# Side-chain changes in a minibinder against SecB

The starting design is a 94-residue minibinder modelled against the protein-export chaperone SecB from Denitrificimonas caeni. Every structure and binding effect described here is computed, and none is measured.

Target: MSIQLSPLQLMQMTFTKTQVEVFETVEDAGEFWAPQFDFEGVNLLVENTIGQQENNTTDFMVALRVAVLNEADAVKKAPYTFDIAVQGVFKLAESFTCEDRRDLVRVNGSAMLYGAIRDMLQQITARSMYGTLLLPTLHFLPESTDSKKL

Starting design: MARFRFWIYIHVALANGSKEERIELIIRTVESILRESDPDFDEDDDNLTVRIDEDSFSALIEFSVDADSDDLDGPFARALRLYLRLWRRYLRRR

Predicted complex (target, then binder):
């Protein structure tokens, strides 16, 4: 096994929203220590956009937004309210064959952008009140079909 | 000029609140995306499809935009404008 150039290349990447705010609560101050925060139960909003020009099978836009808004009615709050969005231009080699080129770019492109969002949030929170917040790892899956009902 | 297609997948992950609470968050998010450009939004618009999946707590917004539309200030035109700006920068000096 060797390292080879991927058929999917990230050509440009731009953050379009970077909002992070300390979530203040007096009752739970001792509970918030972001390096050990458990995201289970948090409303983690994930918006994943893919776009392409019709009949262009090599060039795609992928965007990813990850947010925890800490709404008043949210069951579980996170130490920070945040809303981070990034977009990229991706090129999938014309010679690369797969059944769904768009969905392959969406899944793999989103994973690359998620890494960028994780890093951005980690850097912003590193000197913040509750310490560094590291997003959990997410698995971006192909668009599912109904054929797998069990 | 050219026609572009966009797919926006919206998911509320990791939540363990009630089914109704998670579905309501999805619906609010979809409405926020759509309301910005058209307060009279109609889900039966030919250029727009919205589908909500209550079992997976997700939604899909699917739409098309013509690049030479004279209304480039709505949220759908905004997505196209951002795409073209990035793509134009990428193609410059090629």
């Amino acid at each position: 096994m060797s390292i080879q150039l991927s058929p999917l290349q990230l050509m440009q990447m731009t953050f379009t929203k970077t909002q992070v705010e300390v979530f203040e609560t007096v009752e739970d101050a001792g509970e918030f220590w972001a390096p050990q925060f458990d995201f289970e139960g948090v409303n983690l909003l994930v918006e994943n956009t893919i776009g392409q020009q019709e009949n262009n099978t090599t060039d795609f836009m992928v965007a990813l937004r990850v947010a925890v808004l800490n709404e008043a009615d949210a069951v579980k709050k996170a130490p920070y309210t945040f809303d981070i969005a990034v977009q990229g231009v991706f090129k999938l080699a014309e010679s690369f064959t797969c059944e769904d080129r768009r969905d392959l770019v969406r899944v793999n492109g989103s994973a690359m952008l998620y890494g960028a969002i994780r890093d951005m949030l980690q850097q912003i929170t590193a000197r913040s009140m509750y310490g560094t917040l590291l997003l959990p790892t997410l698995h971006f899956l192909p668009e599912s079909t109904d054929s797998k009902k069990l | 000029m050219a026609r572009f297609r966009f797919w926006i997948y919206i998911h509320v992950a990791l939540a363990n609140g009630s089914k109704e609470e998670r579905i309501e968050l999805i619906i609010r998010t979809v409405e926020s995306i759509l309301r910005e450009s058209d307060p009279d939004f109609d889900e039966d618009d030919d250029n727009l499809t919205v589908r909500i999946d209550e079992d997976s707590f997700s939604a899909l917004i699917e739409f098309s935009v013509d690049a030479d539309s004279d209304d480039l200030d709505g949220p759908f035109a905004r997505a196209l404008r951002l795409y073209l700006r990035l793509w134009r920068r990428y193609l410059r000096r090629r």

The binder's first strand pairs backbone to backbone with SecB residues 44–54, while its two helices touch neighbouring side chains. Below, target residues are marked "SecB" and all others belong to the binder. The baseline is the best design so far.

## Mutant 1

Arg5Leu, Ile10Glu, Leu14Lys and Leu86Ile replace residues touching, respectively, SecB Gln52, Glu47, Gly41/Leu44 and Gln87/Val89. The modelled interface deteriorates sharply. Lys14 forms a salt bridge with SecB Glu40 but gives up the original contacts, and Ile86 disengages. Glu10 sits beside SecB Glu47, where repulsion probably adds to the cost.

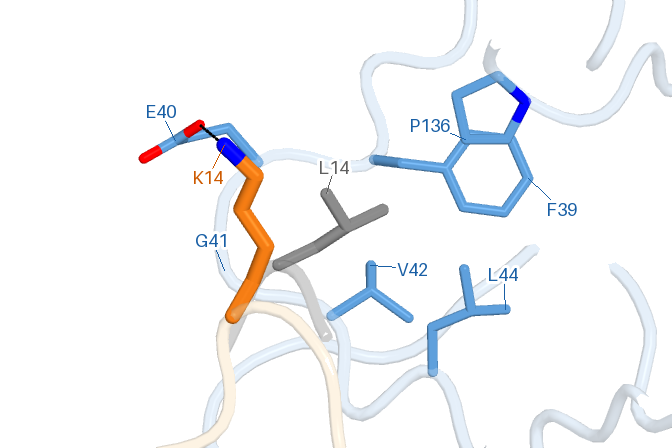
Leu14Lys near SecB Glu40, Gly41 and Leu44, with the old side chain gray, the new orange and target residues blue. These views use one predicted model apiece and draw its polar contacts as dashes; the text goes by what most predictions agree on, which may be fewer bonds.

## Mutant 2

Arg5Val changes a residue paired with SecB Gln52, and Leu60Tyr one grazing SecB Glu143. Predicted binding is essentially unchanged. Tyr60 finds no lasting partner, while Val5 retains the backbone hydrogen bond, which may explain the tolerance.

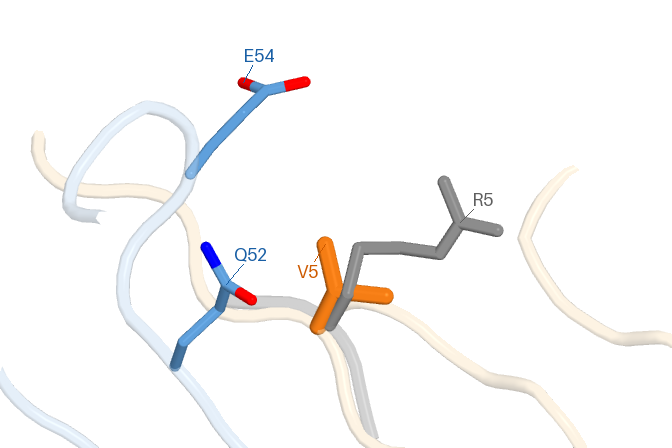
Arg5Val beside SecB Gln52 and Glu54.

## Mutant 3

Ile8Leu, Leu14Gln, Leu25Phe and Leu82Thr alter contacts with SecB Thr49, Gly41/Leu44, Asn43 and, marginally, Gln87. This mutant is a poorer predicted binder. Leu8 shifts to SecB Glu47, Phe25 shifts to SecB Glu71, and Thr82 meets SecB Gln87. Polar Gln14 bonds through its backbone but abandons SecB Leu44, plausibly sacrificing hydrophobic burial.

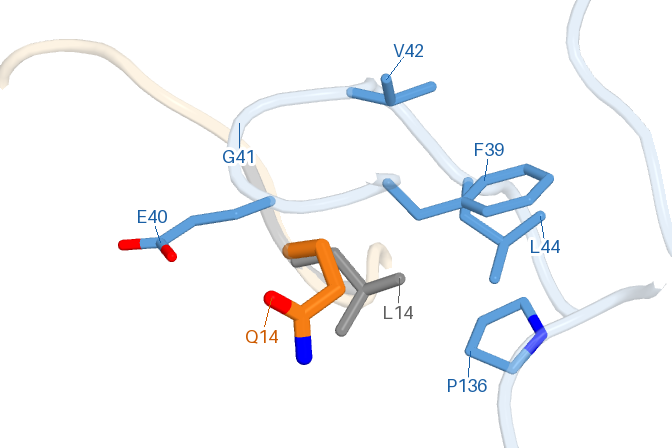
Leu14Gln near SecB Gly41, Val42 and Leu44.

## Mutant 4

Glu21Arg replaces a residue brushing SecB Val75, and Ser32Glu one without a steady partner. The modelled interface holds about level. Arg21 only skims SecB Asp73 and Val75, and Glu32 stays unengaged, so both seem too peripheral to matter.

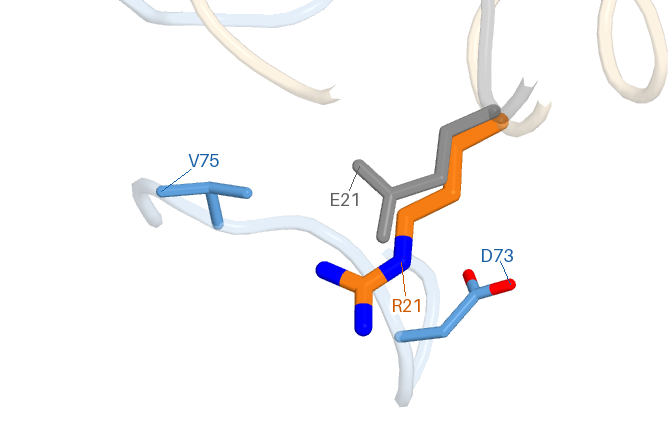
Glu21Arg near SecB Asp73 and Val75.

## Mutant 5

Ile33Leu and Leu82Asn modify faint contacts with SecB Glu47 and Gln87. Little changes in predicted stability. Leu33 loses touch and Asn82 settles against SecB Gln87, apparently a minor exchange.

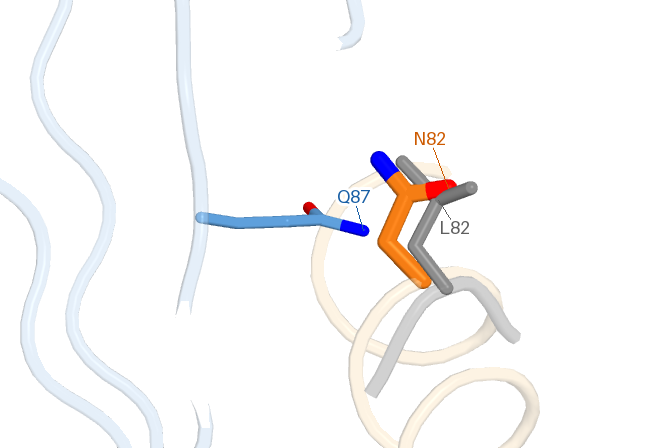
Leu82Asn beside SecB Gln87.

## Mutant 6

Trp7Tyr, Ile10Phe, His11Leu and Leu14Phe replace residues contacting SecB Ile50/Arg102, Glu47, Val46 and Gly41/Leu44. The combination is predicted to destabilize the complex. All four keep their partners, and Phe14 adds SecB Phe39, Pro136 and Leu138. Ala15 and Leu25 lose SecB Asn43, but the contacts offer no clear explanation.

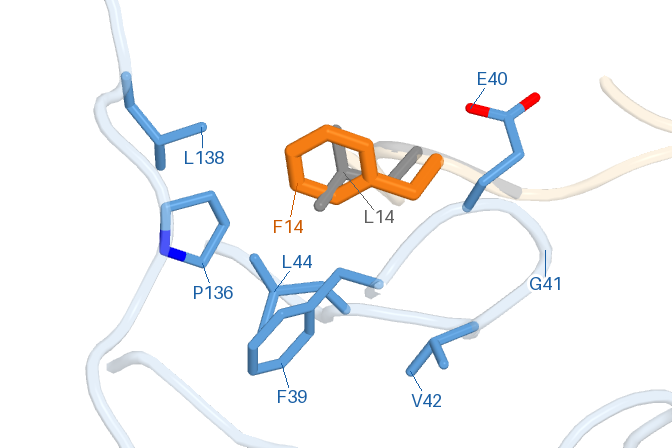
Leu14Phe among SecB Phe39, Leu44, Pro136 and Leu138.

## Mutant 7

Arg3Asn, Tyr9Gln, Leu14Thr and Arg28Asn affect contacts with SecB Glu54, Asn48/Arg106/Glu143, Gly41/Leu44 and Asp73. The result is a poorer predicted binder. Gln9 hydrogen-bonds to SecB Arg106 but loses Glu143, and Thr14 trades SecB Leu44 for Phe39 and bonds to the target backbone. Removing Arg28 breaks a salt bridge, and Glu21 and Glu24 now lie near SecB Asp73, possibly repelling it.

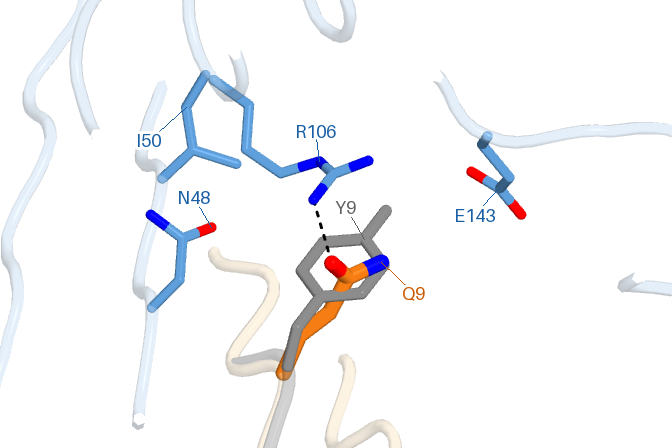
Tyr9Gln near SecB Asn48, Arg106 and Glu143.

## Mutant 8

Arg3Pro and Arg5Lys change residues paired with SecB Glu54 and Gln52. The modelled interface is comparable to the baseline. Both backbone pairings survive, suggesting that neither arginine side chain is essential.

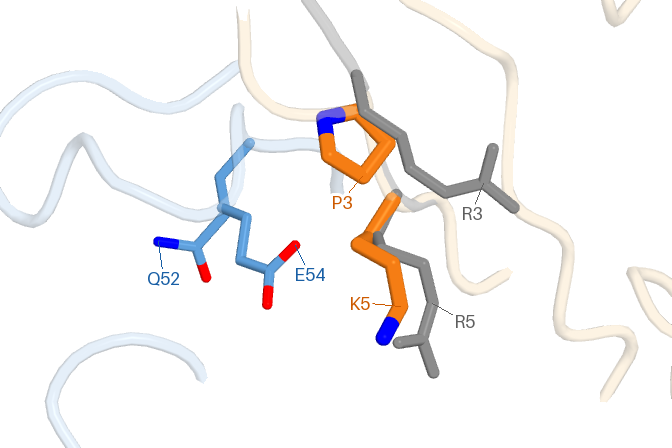
Arg3Pro and Arg5Lys alongside SecB Gln52 and Glu54.

## Mutant 9

Tyr9Asn, His11Ser, Val12Ile and Ala15Ser replace residues touching SecB Asn48/Arg106/Glu143, Val46, Asn43 and Val42/Asn43. Predicted binding stays much the same. Asn9 and Ser11 retain only backbone pairing, while Ile12 reaches SecB Leu45 and Ser15 hydrogen-bonds to SecB Asn43. These gains may offset the lost tyrosine contacts.

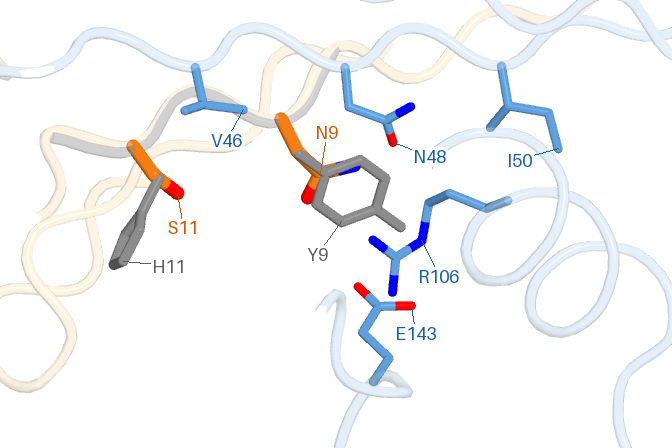
Tyr9Asn and His11Ser near SecB Val46, Asn48, Arg106 and Glu143.

## Mutant 10

Trp7Glu, Ile8Met and Tyr83Ile change residues resting on SecB Ile50/Arg102, Thr49 and Met61, while Ala79Tyr enlarges an unengaged one. The modelled interface improves, and all four changes enter the baseline. Glu7 forms a salt bridge with SecB Arg102, Tyr79 hydrogen-bonds to SecB Thr49, and Met8 and Ile83 preserve the earlier packing. The new polar pairings plausibly help, although no change is tested alone.

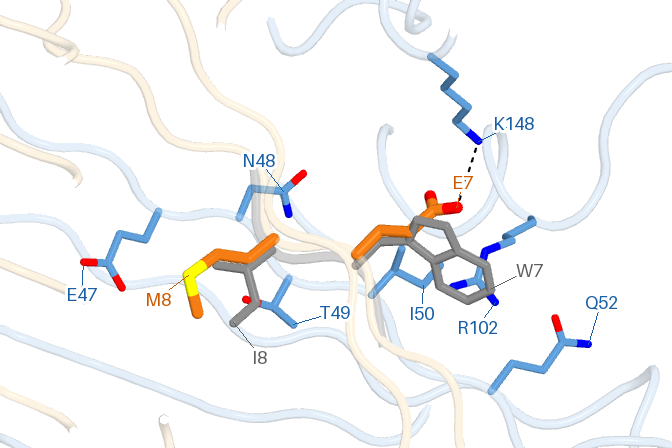
Trp7Glu and Ile8Met near SecB Thr49, Ile50 and Arg102.

## Mutant 11

Phe4Ala and Trp87Leu remove rings spanning SecB Gly51–Gln53/Met61 and Gln53/Asp59/Phe60/Val89; Arg5Ser and Met8Tyr alter residues at SecB Gln52 and Thr49. Together they are predicted to destabilize the complex. Ser5 and Tyr8 gain hydrogen bonds to SecB Arg102 and Glu47, but Ala4 touches only SecB Gln53 and Leu87 only SecB Met61. Reduced aromatic coverage is a likely cause.

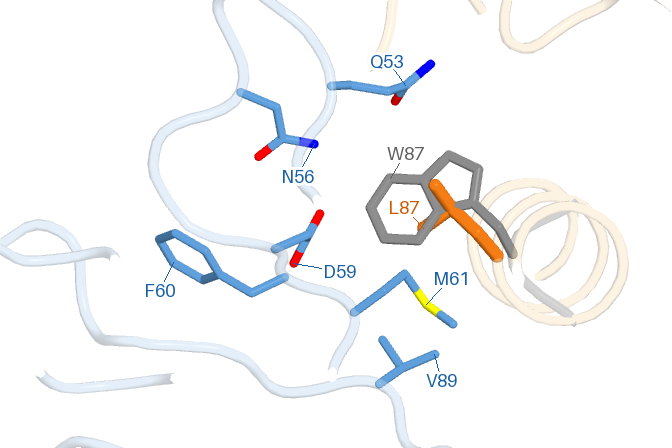
Trp87Leu near SecB Gln53, Asp59, Phe60, Met61 and Val89.

## Mutant 12

Val12Ala and Ala13Gly trim residues lying against SecB Asn43 and Leu44, while Glu62Trp and Arg89Tyr replace unengaged ones. This is a far poorer predicted binder. Trp62 reaches SecB Leu150, but Ala12 makes only glancing contact and Gly13 keeps just its backbone bond. Lost packing and the flexibility of glycine may loosen the strand's end.

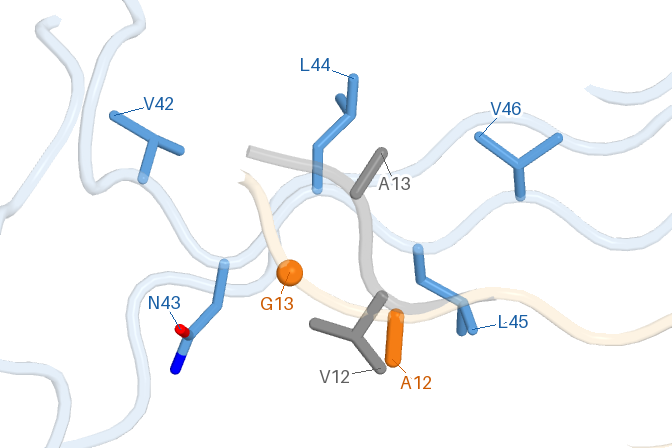
Val12Ala and Ala13Gly along SecB Val42–Val46.

## Mutant 13

Glu7Ile, Tyr9Phe, Leu14Met and Leu25Gln change residues contacting SecB Ile50/Arg102, Asn48/Arg106/Glu143, Phe39/Gly41/Leu44 and, faintly, Asn43. The modelled interface deteriorates greatly. Phe9 and Met14 preserve their contacts, and Gln25 hydrogen-bonds to SecB Asn43. Ile7 cannot form the salt bridge with SecB Arg102, making it the leading suspect.

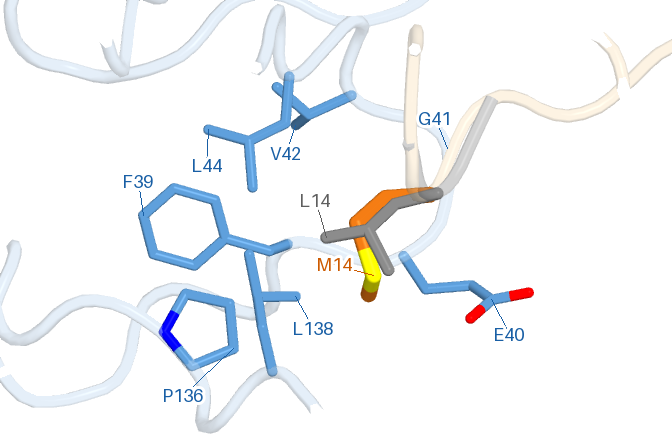
Leu14Met near SecB Phe39, Gly41 and Leu44.

## Mutant 14

Glu62Met replaces a residue with no steady target contact, and Ile83Glu one lying against SecB Met61. The pair is predicted to stabilize the complex and joins the baseline. Met62 remains unengaged, whereas Glu83 hydrogen-bonds to SecB Thr16 and, through a backbone contact, to Gln87. These polar neighbours probably suit glutamate, and Phe6 now covers SecB Met61, though a contribution from Met62 cannot be excluded.

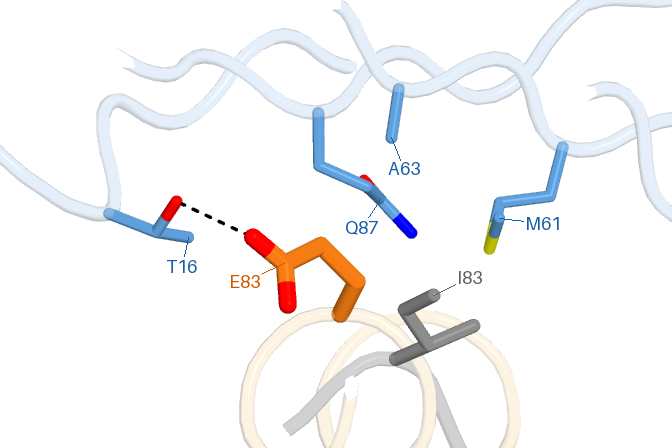
Ile83Glu among SecB Thr16, Met61 and Gln87.

## Mutant 15

Arg5Val removes a salt bridge with SecB Glu54, and Trp87Tyr replaces a ring touching SecB Gly51, Gln52, Phe60, Met61 and Val89. Predicted binding is about equal to the baseline's. Val5 keeps its backbone pairing, while Tyr87 retains much of the packing and hydrogen-bonds to the backbone of SecB Gln53 and Asp59. Either ring appears adequate here.

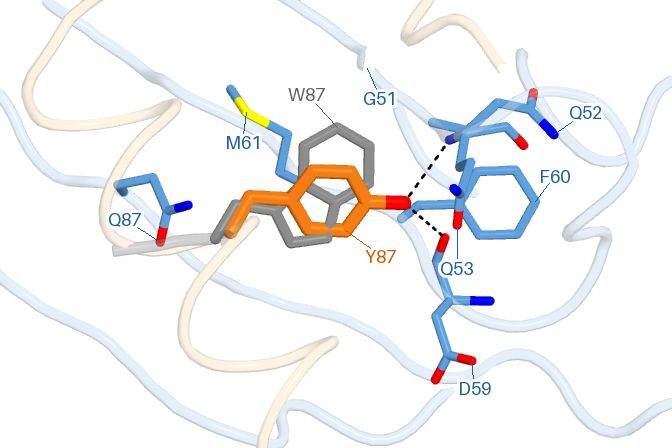
Trp87Tyr near SecB Gln52, Gln53, Asp59, Phe60 and Met61.

## Mutant 16

Ala2Gly changes a residue skimming SecB Gln53 and Glu54, and Asn16Arg one touching SecB Gly41. The modelled interface deteriorates. Gly2 disengages, and Arg16 additionally reaches SecB Glu40 without forming a salt bridge. Elsewhere, Tyr79 loses its packing on SecB Glu47 and its bond to Arg65, and Leu80 leaves SecB Thr49. These losses may matter, but their link to the changes is unclear.

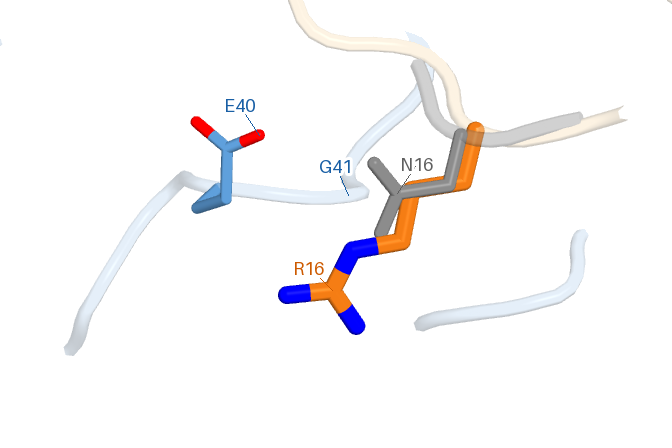
Asn16Arg beside SecB Glu40 and Gly41.

## What the target favors

Mutant 14 is the best overall and a better predicted binder than the start, carrying Trp7Glu, Ile8Met, Glu62Met, Ala79Tyr and Tyr83Glu.

Final design: MARFRFEMYIHVALANGSKEERIELIIRTVESILRESDPDFDEDDDNLTVRIDEDSFSALIMFSVDADSDDLDGPFARYLRLELRLWRRYLRRR

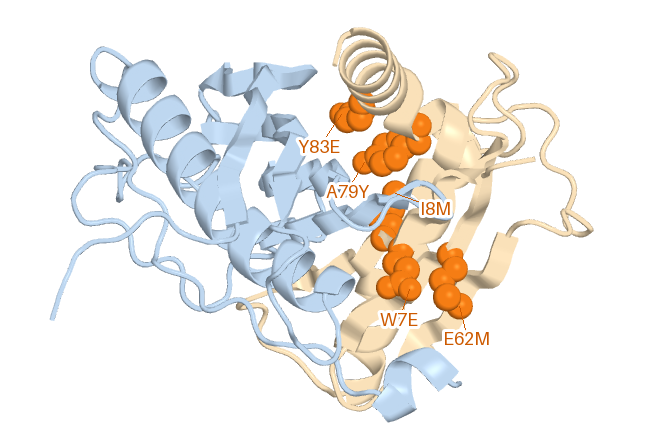
The final complex, with SecB pale blue, the binder pale orange and side chains that differ from the start as orange spheres.

The predictions favor continuous backbone pairing from binder residues 3–15, supported by well-matched side chains. These include an acid at position 7 for SecB Arg102 and Lys148, Tyr79 bonding to SecB Glu47 and Arg65, and Glu83 facing SecB Thr16 and Gln87. Aromatic rings at positions 4, 6 and 87 cover the surface around SecB Gly51, Gln53 and Met61. Leucine is the safest choice at position 14, since all five replacements occur in poorer predicted binders, although always alongside other changes. Positions 3, 5, 21 and 32 appear tolerant.

With the same caution about combined changes, the predictions argue against an acid at position 10 beside SecB Glu47, losing the charge at position 7, shrinking the rings at 4 and 87 to aliphatic side chains, and trimming positions 12 and 13.